A nanobody against the prolyl isomerase SlyD

The target was SlyD, an FKBP-type peptidyl-prolyl cis-trans isomerase from Syntrophobacteraceae, and the binder was a nanobody of 116 residues. All structures and changes in binding described here are computational predictions, not experimental observations.

Target sequence: MKQVKECMKVTIDFTVKTTTKHGEVQQSPPATSTFVYGVDVQYPSVEAALMNKKVGDRVQVYVPPEEIFGPHDPELVRELPRSDYKEERLRVGKVYREMRNRSLVEFLVLELGEDVIVADFNHPNAGASAEFDIVIRDIREASKEEMRPSCERGGTVSSSATAPDGLCESNV

Starting design: QLQLVESGGGLVQAGGSMRLSCAASGSISGYWWGWHRQAPGKQRELVAAIYPLMPFQDDSVKGRFTISRDNTKNTVYLQMNSLKVEDTAVYYCARLNSYSDDPDYWGQGTQVTVSS

Predicted starting complex, target first:
């Protein structure tokens, strides 16, 4: 009758389906994870979806790019003069790389027009999202020992003041 | 000072399996964790990474290697199946600030040798 809630040691089996900004999908093999809910860092969307769930429950949850690598920034997609770049290195769907004045010029070629390159300067994984398919395998109370290492890593902010006594969580 | 200790390496025949462990001296919560490898004469390369649940794998090992973590044991794992001779390398556990950044802590490495 145990439920997922703060200070519970939770074991899940899961797969993840990752979708890139351009729609390419990759499926992970099955995996298992054990963590202390509300103490160990977790994607906000997964944490919300797991609250109050019970052993045997199956949960599907979408995790947006903001929680992973961040969103794709359209301001980093730029049109470039095609004549300024080495023609033999320009291929749609490939990363262009060139050292200029000791600086790396690097971008993904999205389109090649007659006079213009559409270039994407984003991180390669920006805009990627994920869908988790989770089965809850075990829920039990965490021991004091299992709680203590996470508390010792508490941050410089007083965020622990909003958590139960003995719980610490911070992004420092 | 965070310390990382890899274990589980050794000699294995091609087609075999091996599990590597990386024990951290402190909490692994809130960080990216990666396994890198360095084959003789080659540069060290990222093989797999995880944060907190999402695994990322190099194409050369996709479908064969699985990264996982147990935060309650401060341990990161690499399960290696269907091993090939070209997987022979020293395998390093590392803490990453992000998936693409240089690690800020490294383990000492564990040798994996795959024989034909």
């Amino acid at each position: 009758m145990k439920q997922v809630k703060e200070c519970m040691k939770v074991t899940i089996d899961f797969t993840v389906k990752t979708t890139t900004k351009h729609g390419e999908v990759q499926q992970s093999p099955p995996a298992t994870s054990t963590f202390v809910y509300g103490v160990d860092v977790q994607y906000p969307s997964v944490e919300a979806a797991l609250m109050n769930k019970k052993v045997g429950d199956r949960v599907q949850v979408y995790v947006p790019p903001e929680e992973i690598f961040g969103p794709h920034d359209p301001e980093l997609v730029r049109e470039l003069p095609r004549s300024d770049y080495k023609e033999e290195r320009l291929r749609v769907g490939k990363v262009y790389r060139e050292m200029r004045n000791r600086s790396l010029v690097e971008f993904l070629v999205l389109e090649l027009g007659e006079d213009v390159i559409v270039a994407d300067f984003n991180h390669p994984n920006a805009g990627a999202s994920a869908e988790f398919d989770i089965v809850i395998r075990d829920i039990r109370e965490a021991s004091k020992e299992e709680m203590r290492p996470s508390c010792e890593r508490g941050g410089t902010v007083s965020s622990s003041a909003t958590a139960p006594d003995g719980l610490c969580e911070s992004n420092v | 000072q965070l310390q990382l200790v890899e274990s589980g390496g050794g000699l294995v025949q091609a087609g075999g399996s091996m599990r590597l462990s990386c024990a951290a001296s402190g909490s692994i919560s809130g960080y990216w964790w990666g396994w890198h490898r360095q084959a003789p004469g080659k540069q060290r390369e990222l093989v797999a990474a995880i944060y907190p649940l999402m695994p990322f794998q190099d194409d050369s090992v996709k479908g064969r290697f699985t990264i996982s973590r147990d935060n309650t044991k401060n341990t990161v794992y690499l399960q290696m199946n269907s091993l090939k001779v070209e997987d022979t390398a020293v395998y390093y556990c590392a803490r990453l600030n992000s998936y693409s950044d240089d690690p800020d802590y490294w383990g000492q490495g564990t040798q994996v040798t795959v024989s034909s």

Residues are numbered sequentially along each chain, not by an antibody scheme.

The starting design laid its CDR2 loop across a largely nonpolar part of SlyD. The backbone of binder Y51 hydrogen-bonded to target Y43, and binder P52 rested against target Q42 and Y43. Binder L53 sat among target I12, F14, Q42 and F132, while binder M54 and P55 met target V16. Target F69 was contacted by binder W32, F56 and Y99. From CDR1, S29 reached target D40 and V41, and framework residues D70 to T72 ran beside the target strand bearing T34. Each variant was compared with the reference, meaning the best design up to that point.

1. Q57F, in CDR2, was expected to enhance affinity. Glutamine and phenylalanine alike only grazed target P29. Elsewhere, binder T66 came against P29 and binder T72 lost contact with target F35. An aromatic ring can suit a proline surface, but these small differences did not clearly explain the gain. The variant became the reference.

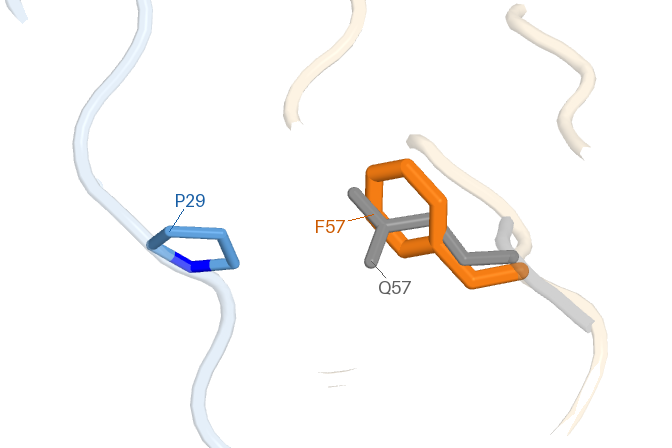
Q57F beside target P29, with the old side chain in gray, the new one in orange and the target in blue. Throughout, dashed lines are the polar contacts of just the one model drawn; some don't hold up in repeat predictions, and the text doesn't count them.

2. With L53V, predicted affinity fell sharply. The leucine had nestled among target I12, F14, Q42 and F132, whereas the valine variant could not be placed reliably on SlyD. Valine is shorter and branches nearer the backbone, so it probably could not reach as far into this hydrophobic pocket. Leucine was retained.

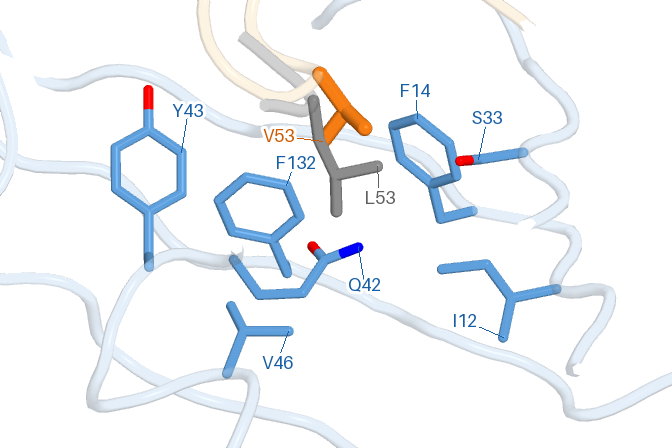
L53V among target I12, F14, Q42, V46 and F132.

3. The paired changes W32I and Y51I were predicted to be very harmful. Binder W32 had leaned on target F69, but I32 made no lasting contact. Binder I51 kept the backbone hydrogen bond to target Y43 and itself touched F69, while binder P52 lost a contact with target V41. Removing the large indole ring was a plausible cause, although neither change was tested alone. Both were dropped.

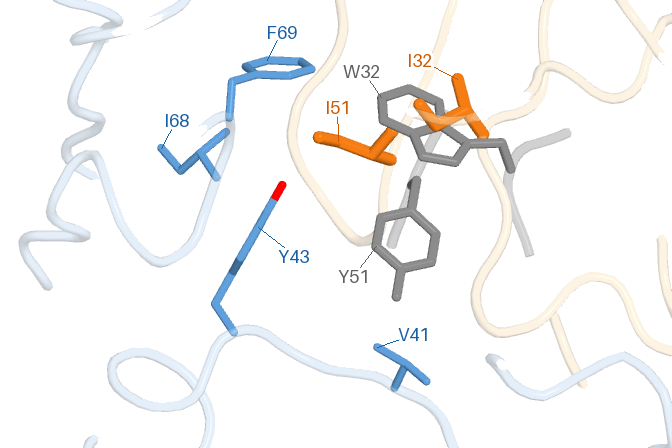
W32I and Y51I with target V41, Y43, I68 and F69.

4. L53W was expected to reduce affinity greatly. The fit of leucine against target I12, F14, Q42 and F132 gave way to a complex with no dependable arrangement. Tryptophan is hydrophobic, but its rigid double ring was probably too large for the space. The reference stood.

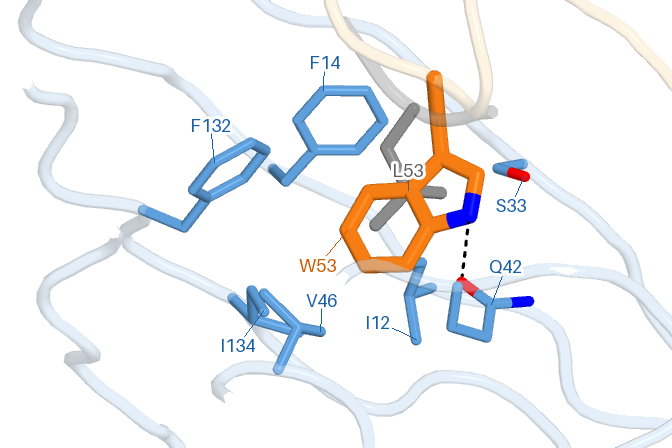
L53W among target I12, F14, V46, F132 and I134.

5. Predicted affinity also fell steeply with M54S. In the reference, the methionine lay against target T18, I68 and A130; with serine, the position of the nanobody was uncertain. A short polar side chain presumably could not cover the surface spanned by a long, flexible, nonpolar one. Methionine stayed.

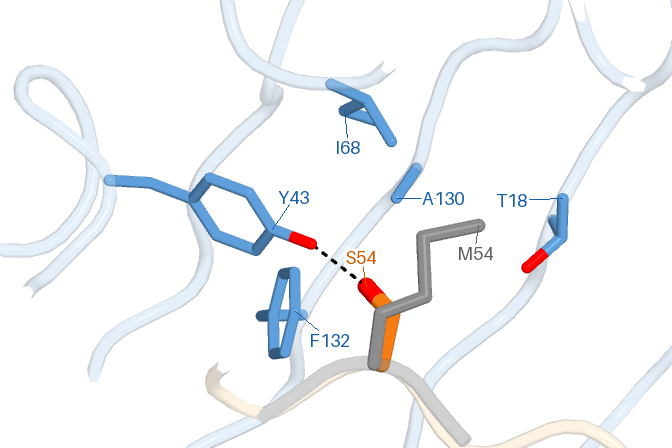
M54S with target T18, Y43, I68, A130 and F132.

6. Combining Y51L with L53W was predicted to be strongly harmful. No trustworthy binding geometry emerged, so the fate of the backbone hydrogen bond from binder position 51 to target Y43 was unknown. L53W alone had caused a large loss in variant 4, and the result therefore said little about Y51L. Neither change was kept.

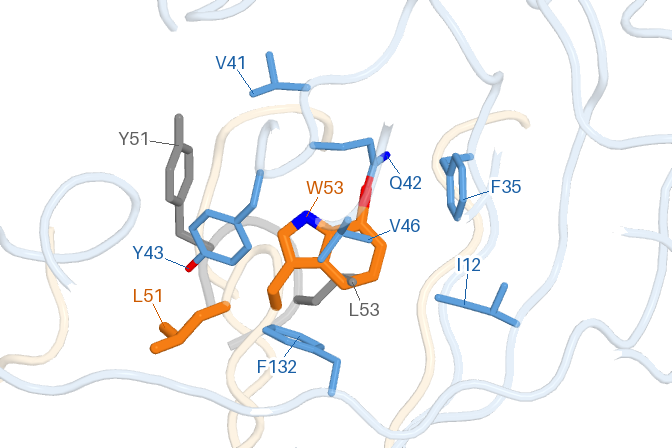
Y51L and L53W with target I12, Q42, Y43, V46 and F132.

7. L53Y lowered predicted affinity by a wide margin. The model found no convincing replacement for the arrangement in which leucine met target F14, F132 and their neighbours. Tyrosine would bring both a broad ring and a hydroxyl needing a partner, and either might have been hard to accommodate. The change was set aside.

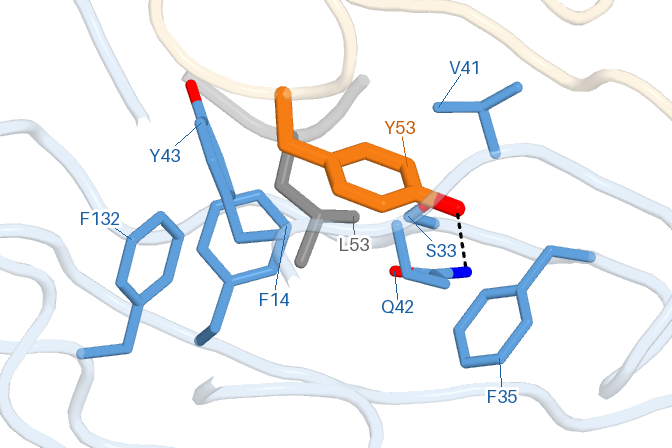
L53Y among target F14, S33, F35, Q42 and F132.

8. L53K was expected to reduce affinity severely. The variant had no well-defined position on the target. Lysine has a hydrocarbon stem, but occupying the place of leucine would probably bury its charged tip beside target I12, F14 and F132, a costly removal from water. The reference was unchanged.

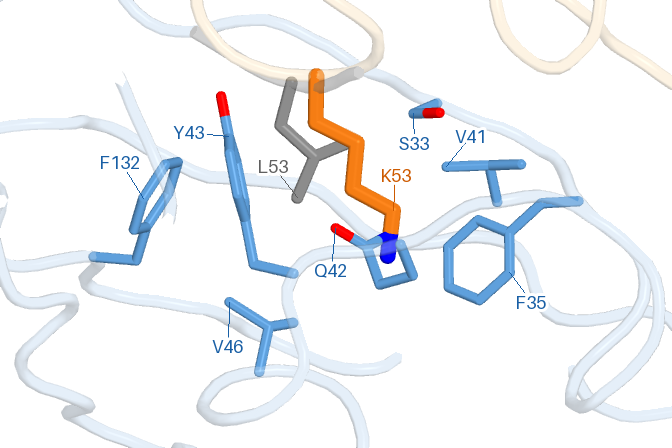
L53K, laid onto the earlier design's pose, with target S33, F35, Q42, V46 and F132.

9. With L53S, predicted affinity again dropped far below that of the reference. The complex could not be modelled with confidence. Serine is small and polar, and would likely have left the space between target I12, F14 and F132 unfilled. Leucine remained, having been favored over smaller, larger and charged replacements.

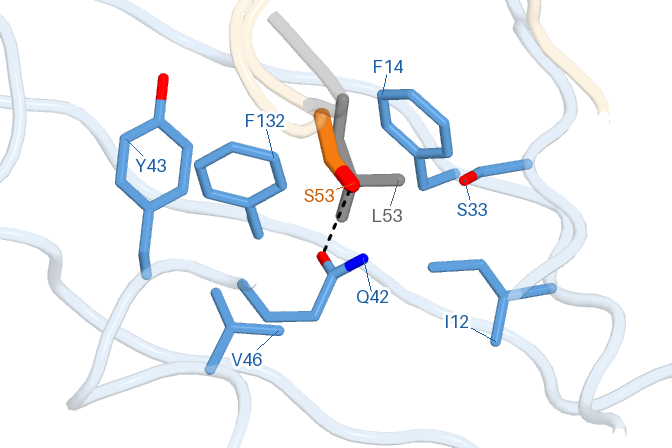
L53S among target I12, F14, Q42, V46 and F132.

10. P52I was predicted to be helpful. Isoleucine touched the same target residues as proline had: V41, Q42 and Y43. Next to it, binder L53 exchanged a contact with target Q42 for one with Y43, and binder Y99 left target F69. Isoleucine may have covered the surface better, or removing the proline ring may have let the loop settle differently. The change joined Q57F in the reference.

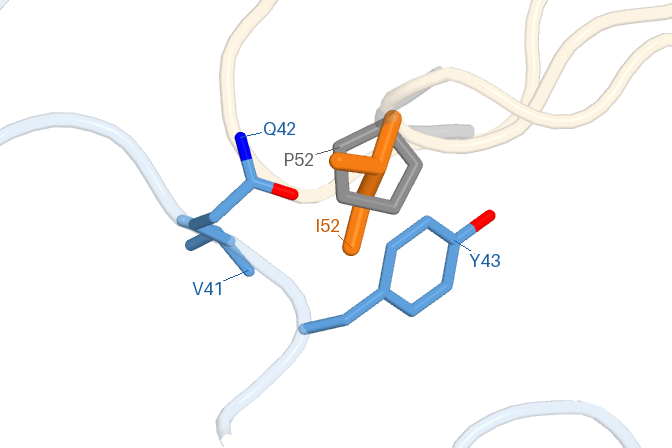
P52I beside target V41, Q42 and Y43.

11. When P55I and L96G were made together, predicted affinity rose. Binder P55 had rested on target V16, whereas I55 met target F14 and S28. Binder L53 regained target Q42 and added V46, and framework R69 formed a backbone-to-backbone hydrogen bond with target T32. Position 96, in CDR3, had no persistent target contact before or after. The contacts pointed toward P55I, but an indirect effect of the glycine could not be excluded. Both changes were carried forward.

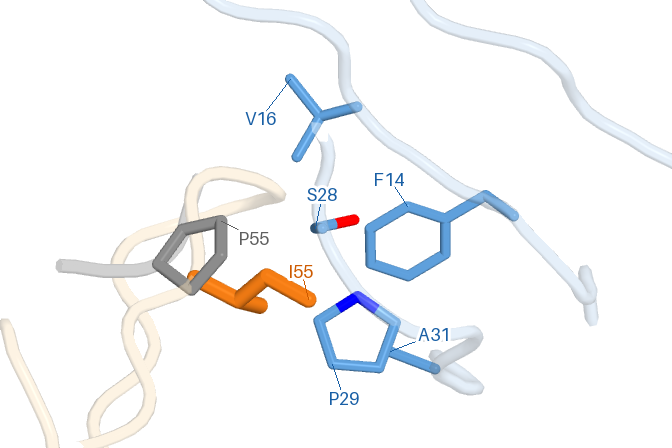
P55I with target F14, V16, S28, P29 and A31.

12. S29W, in CDR1, was predicted to be highly harmful. The serine had sat against target D40 and hydrogen-bonded to the backbone of target V41. With tryptophan, no reliable complex was obtained, perhaps because so bulky a ring could not fit close to this target loop. Serine was kept.

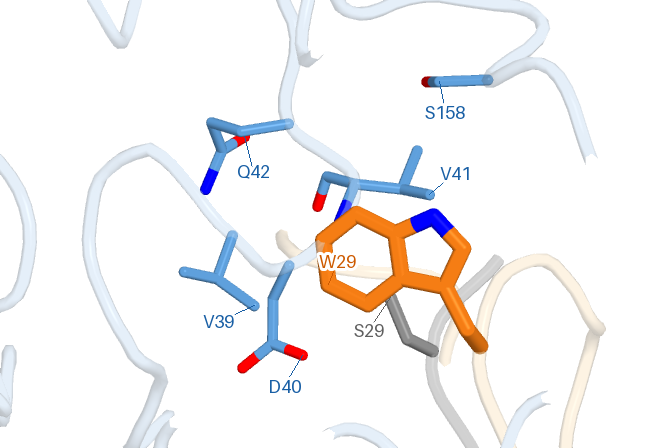
S29W, laid onto the earlier design's pose, with target V39, D40, V41 and Q42.

13. S98N, in CDR3, left predicted affinity about the same. Serine had only brushed target F69, while asparagine lay against target H123 and hydrogen-bonded to it. The new bond may merely have repaid the cost of taking both groups away from water. The change was not adopted.

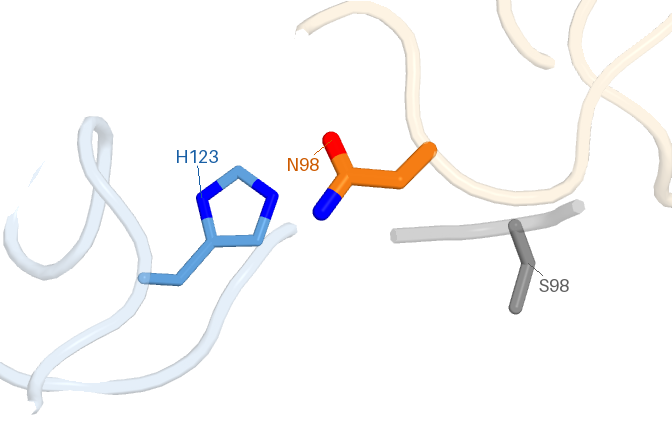
S98N beside target H123, with the old binder laid onto the new pose.

14. I55P and F57Q, which together restored two starting residues, were expected to reduce affinity substantially. Binder P55 kept the contact with target S28 but lost F14, and binder Q57 did not hold target P29 as F57 had. The nanobody shifted: its L53 gained a backbone hydrogen bond to target Y43 but lost Q42 and V46, and its R69 lost the backbone bond to target T32. Since binder G96 was still present, I55 and F57 appeared to matter as a pair, though their shares were not separated. Both stayed in the reference.

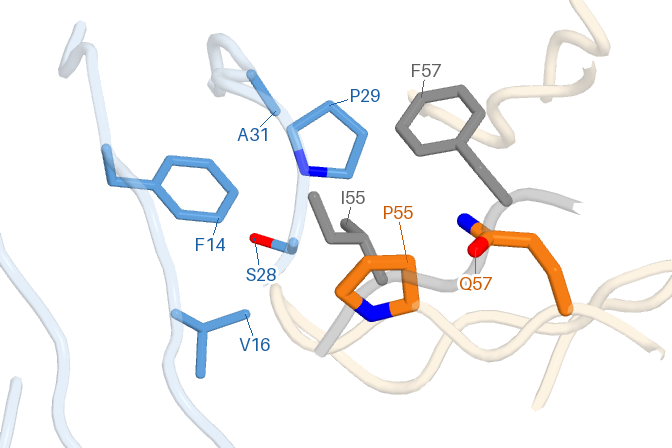
I55P and F57Q with target F14, V16, S28, P29 and A31.

15. S29H was predicted to be harmless, with no clear gain. Histidine gave up the serine's contact with target D40 and its hydrogen bond to the V41 backbone, and lay instead against target V41 and R153. That bond thus seemed replaceable, which suggested that bulk or shape had been the difficulty with tryptophan. The reference kept serine.

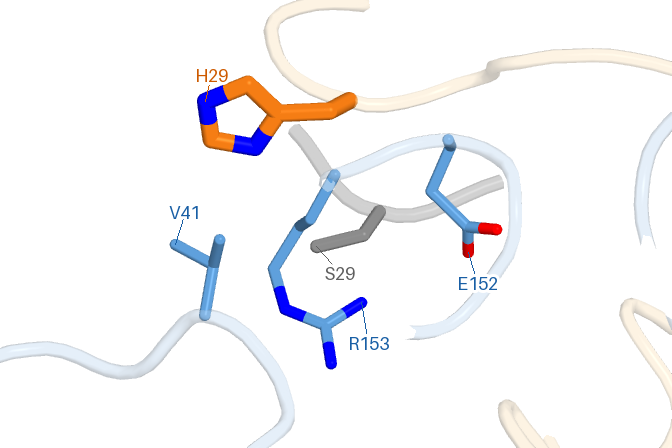
S29H with target V41, E152 and R153, the old binder laid onto the new pose.

16. Predicted affinity was essentially unchanged by Y51V. Valine preserved the backbone hydrogen bond to target Y43 and the contact with target F69 that tyrosine made in this reference. It also touched target G154, and binder T66 gained a hydrogen bond to the backbone of target P30. The aromatic ring appeared dispensable, plausibly because the bond to Y43 came from the main chain. The reference was not replaced.

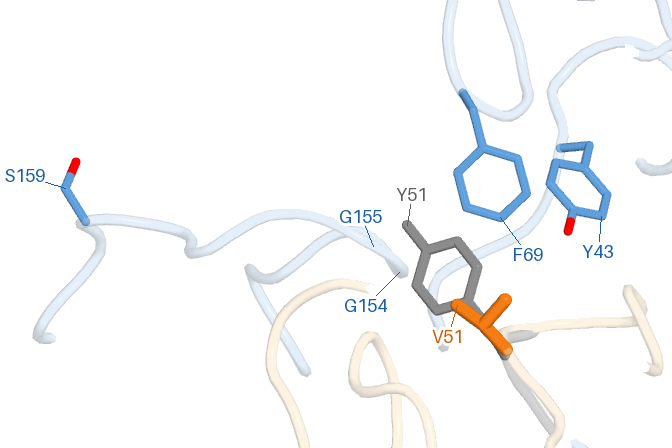
Y51V with target Y43, F69, G154, G155 and S159.

The best design overall was variant 11, which carried P52I, P55I, Q57F and L96G. Its predicted affinity was far higher than that of the starting design, and its interface was modelled with confidence.

Final design: QLQLVESGGGLVQAGGSMRLSCAASGSISGYWWGWHRQAPGKQRELVAAIYILMIFFDDSVKGRFTISRDNTKNTVYLQMNSLKVEDTAVYYCARGNSYSDDPDYWGQGTQVTVSS

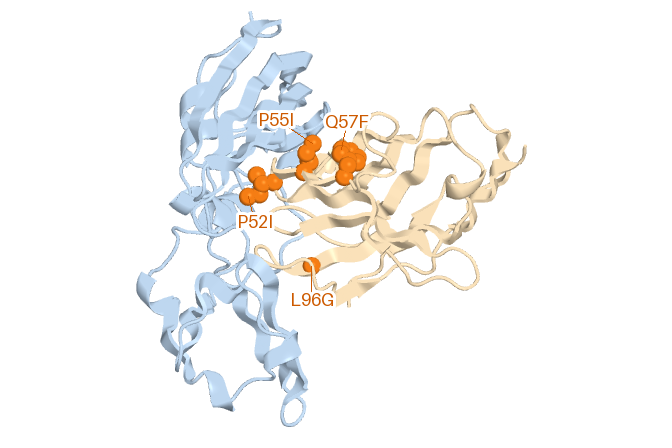
The whole final complex, with the target in pale blue, the binder in pale orange and the side chains that differ from the start as orange spheres.

The predictions favored a binder with a run of well-fitted hydrophobic side chains in CDR2. At its centre, L53 filled the pocket formed by target I12, F14, Q42, Y43, V46 and F132. Binder M54 supplied a long nonpolar chain for target T18 and I68. Isoleucine was preferred to proline at binder position 52, against target V41 to Y43, and probably also at 55, against target F14 and S28, although that change was never made alone. Phenylalanine was preferred to glutamine at binder position 57, beside target P29.

The nanobody framework provided a second contact surface, where R69 and N71 paired backbone to backbone with target T32 and T34; these binder positions were not varied. There was some latitude elsewhere in the binder, with valine tolerated at 51, histidine at 29 and asparagine at 98, but extra hydrogen bonds did not by themselves raise predicted affinity. The predictions argued against smaller, aromatic or charged residues at binder position 53, serine at 54, tryptophan at 29, the combination of W32I and Y51I, and a joint return to proline and glutamine at 55 and 57.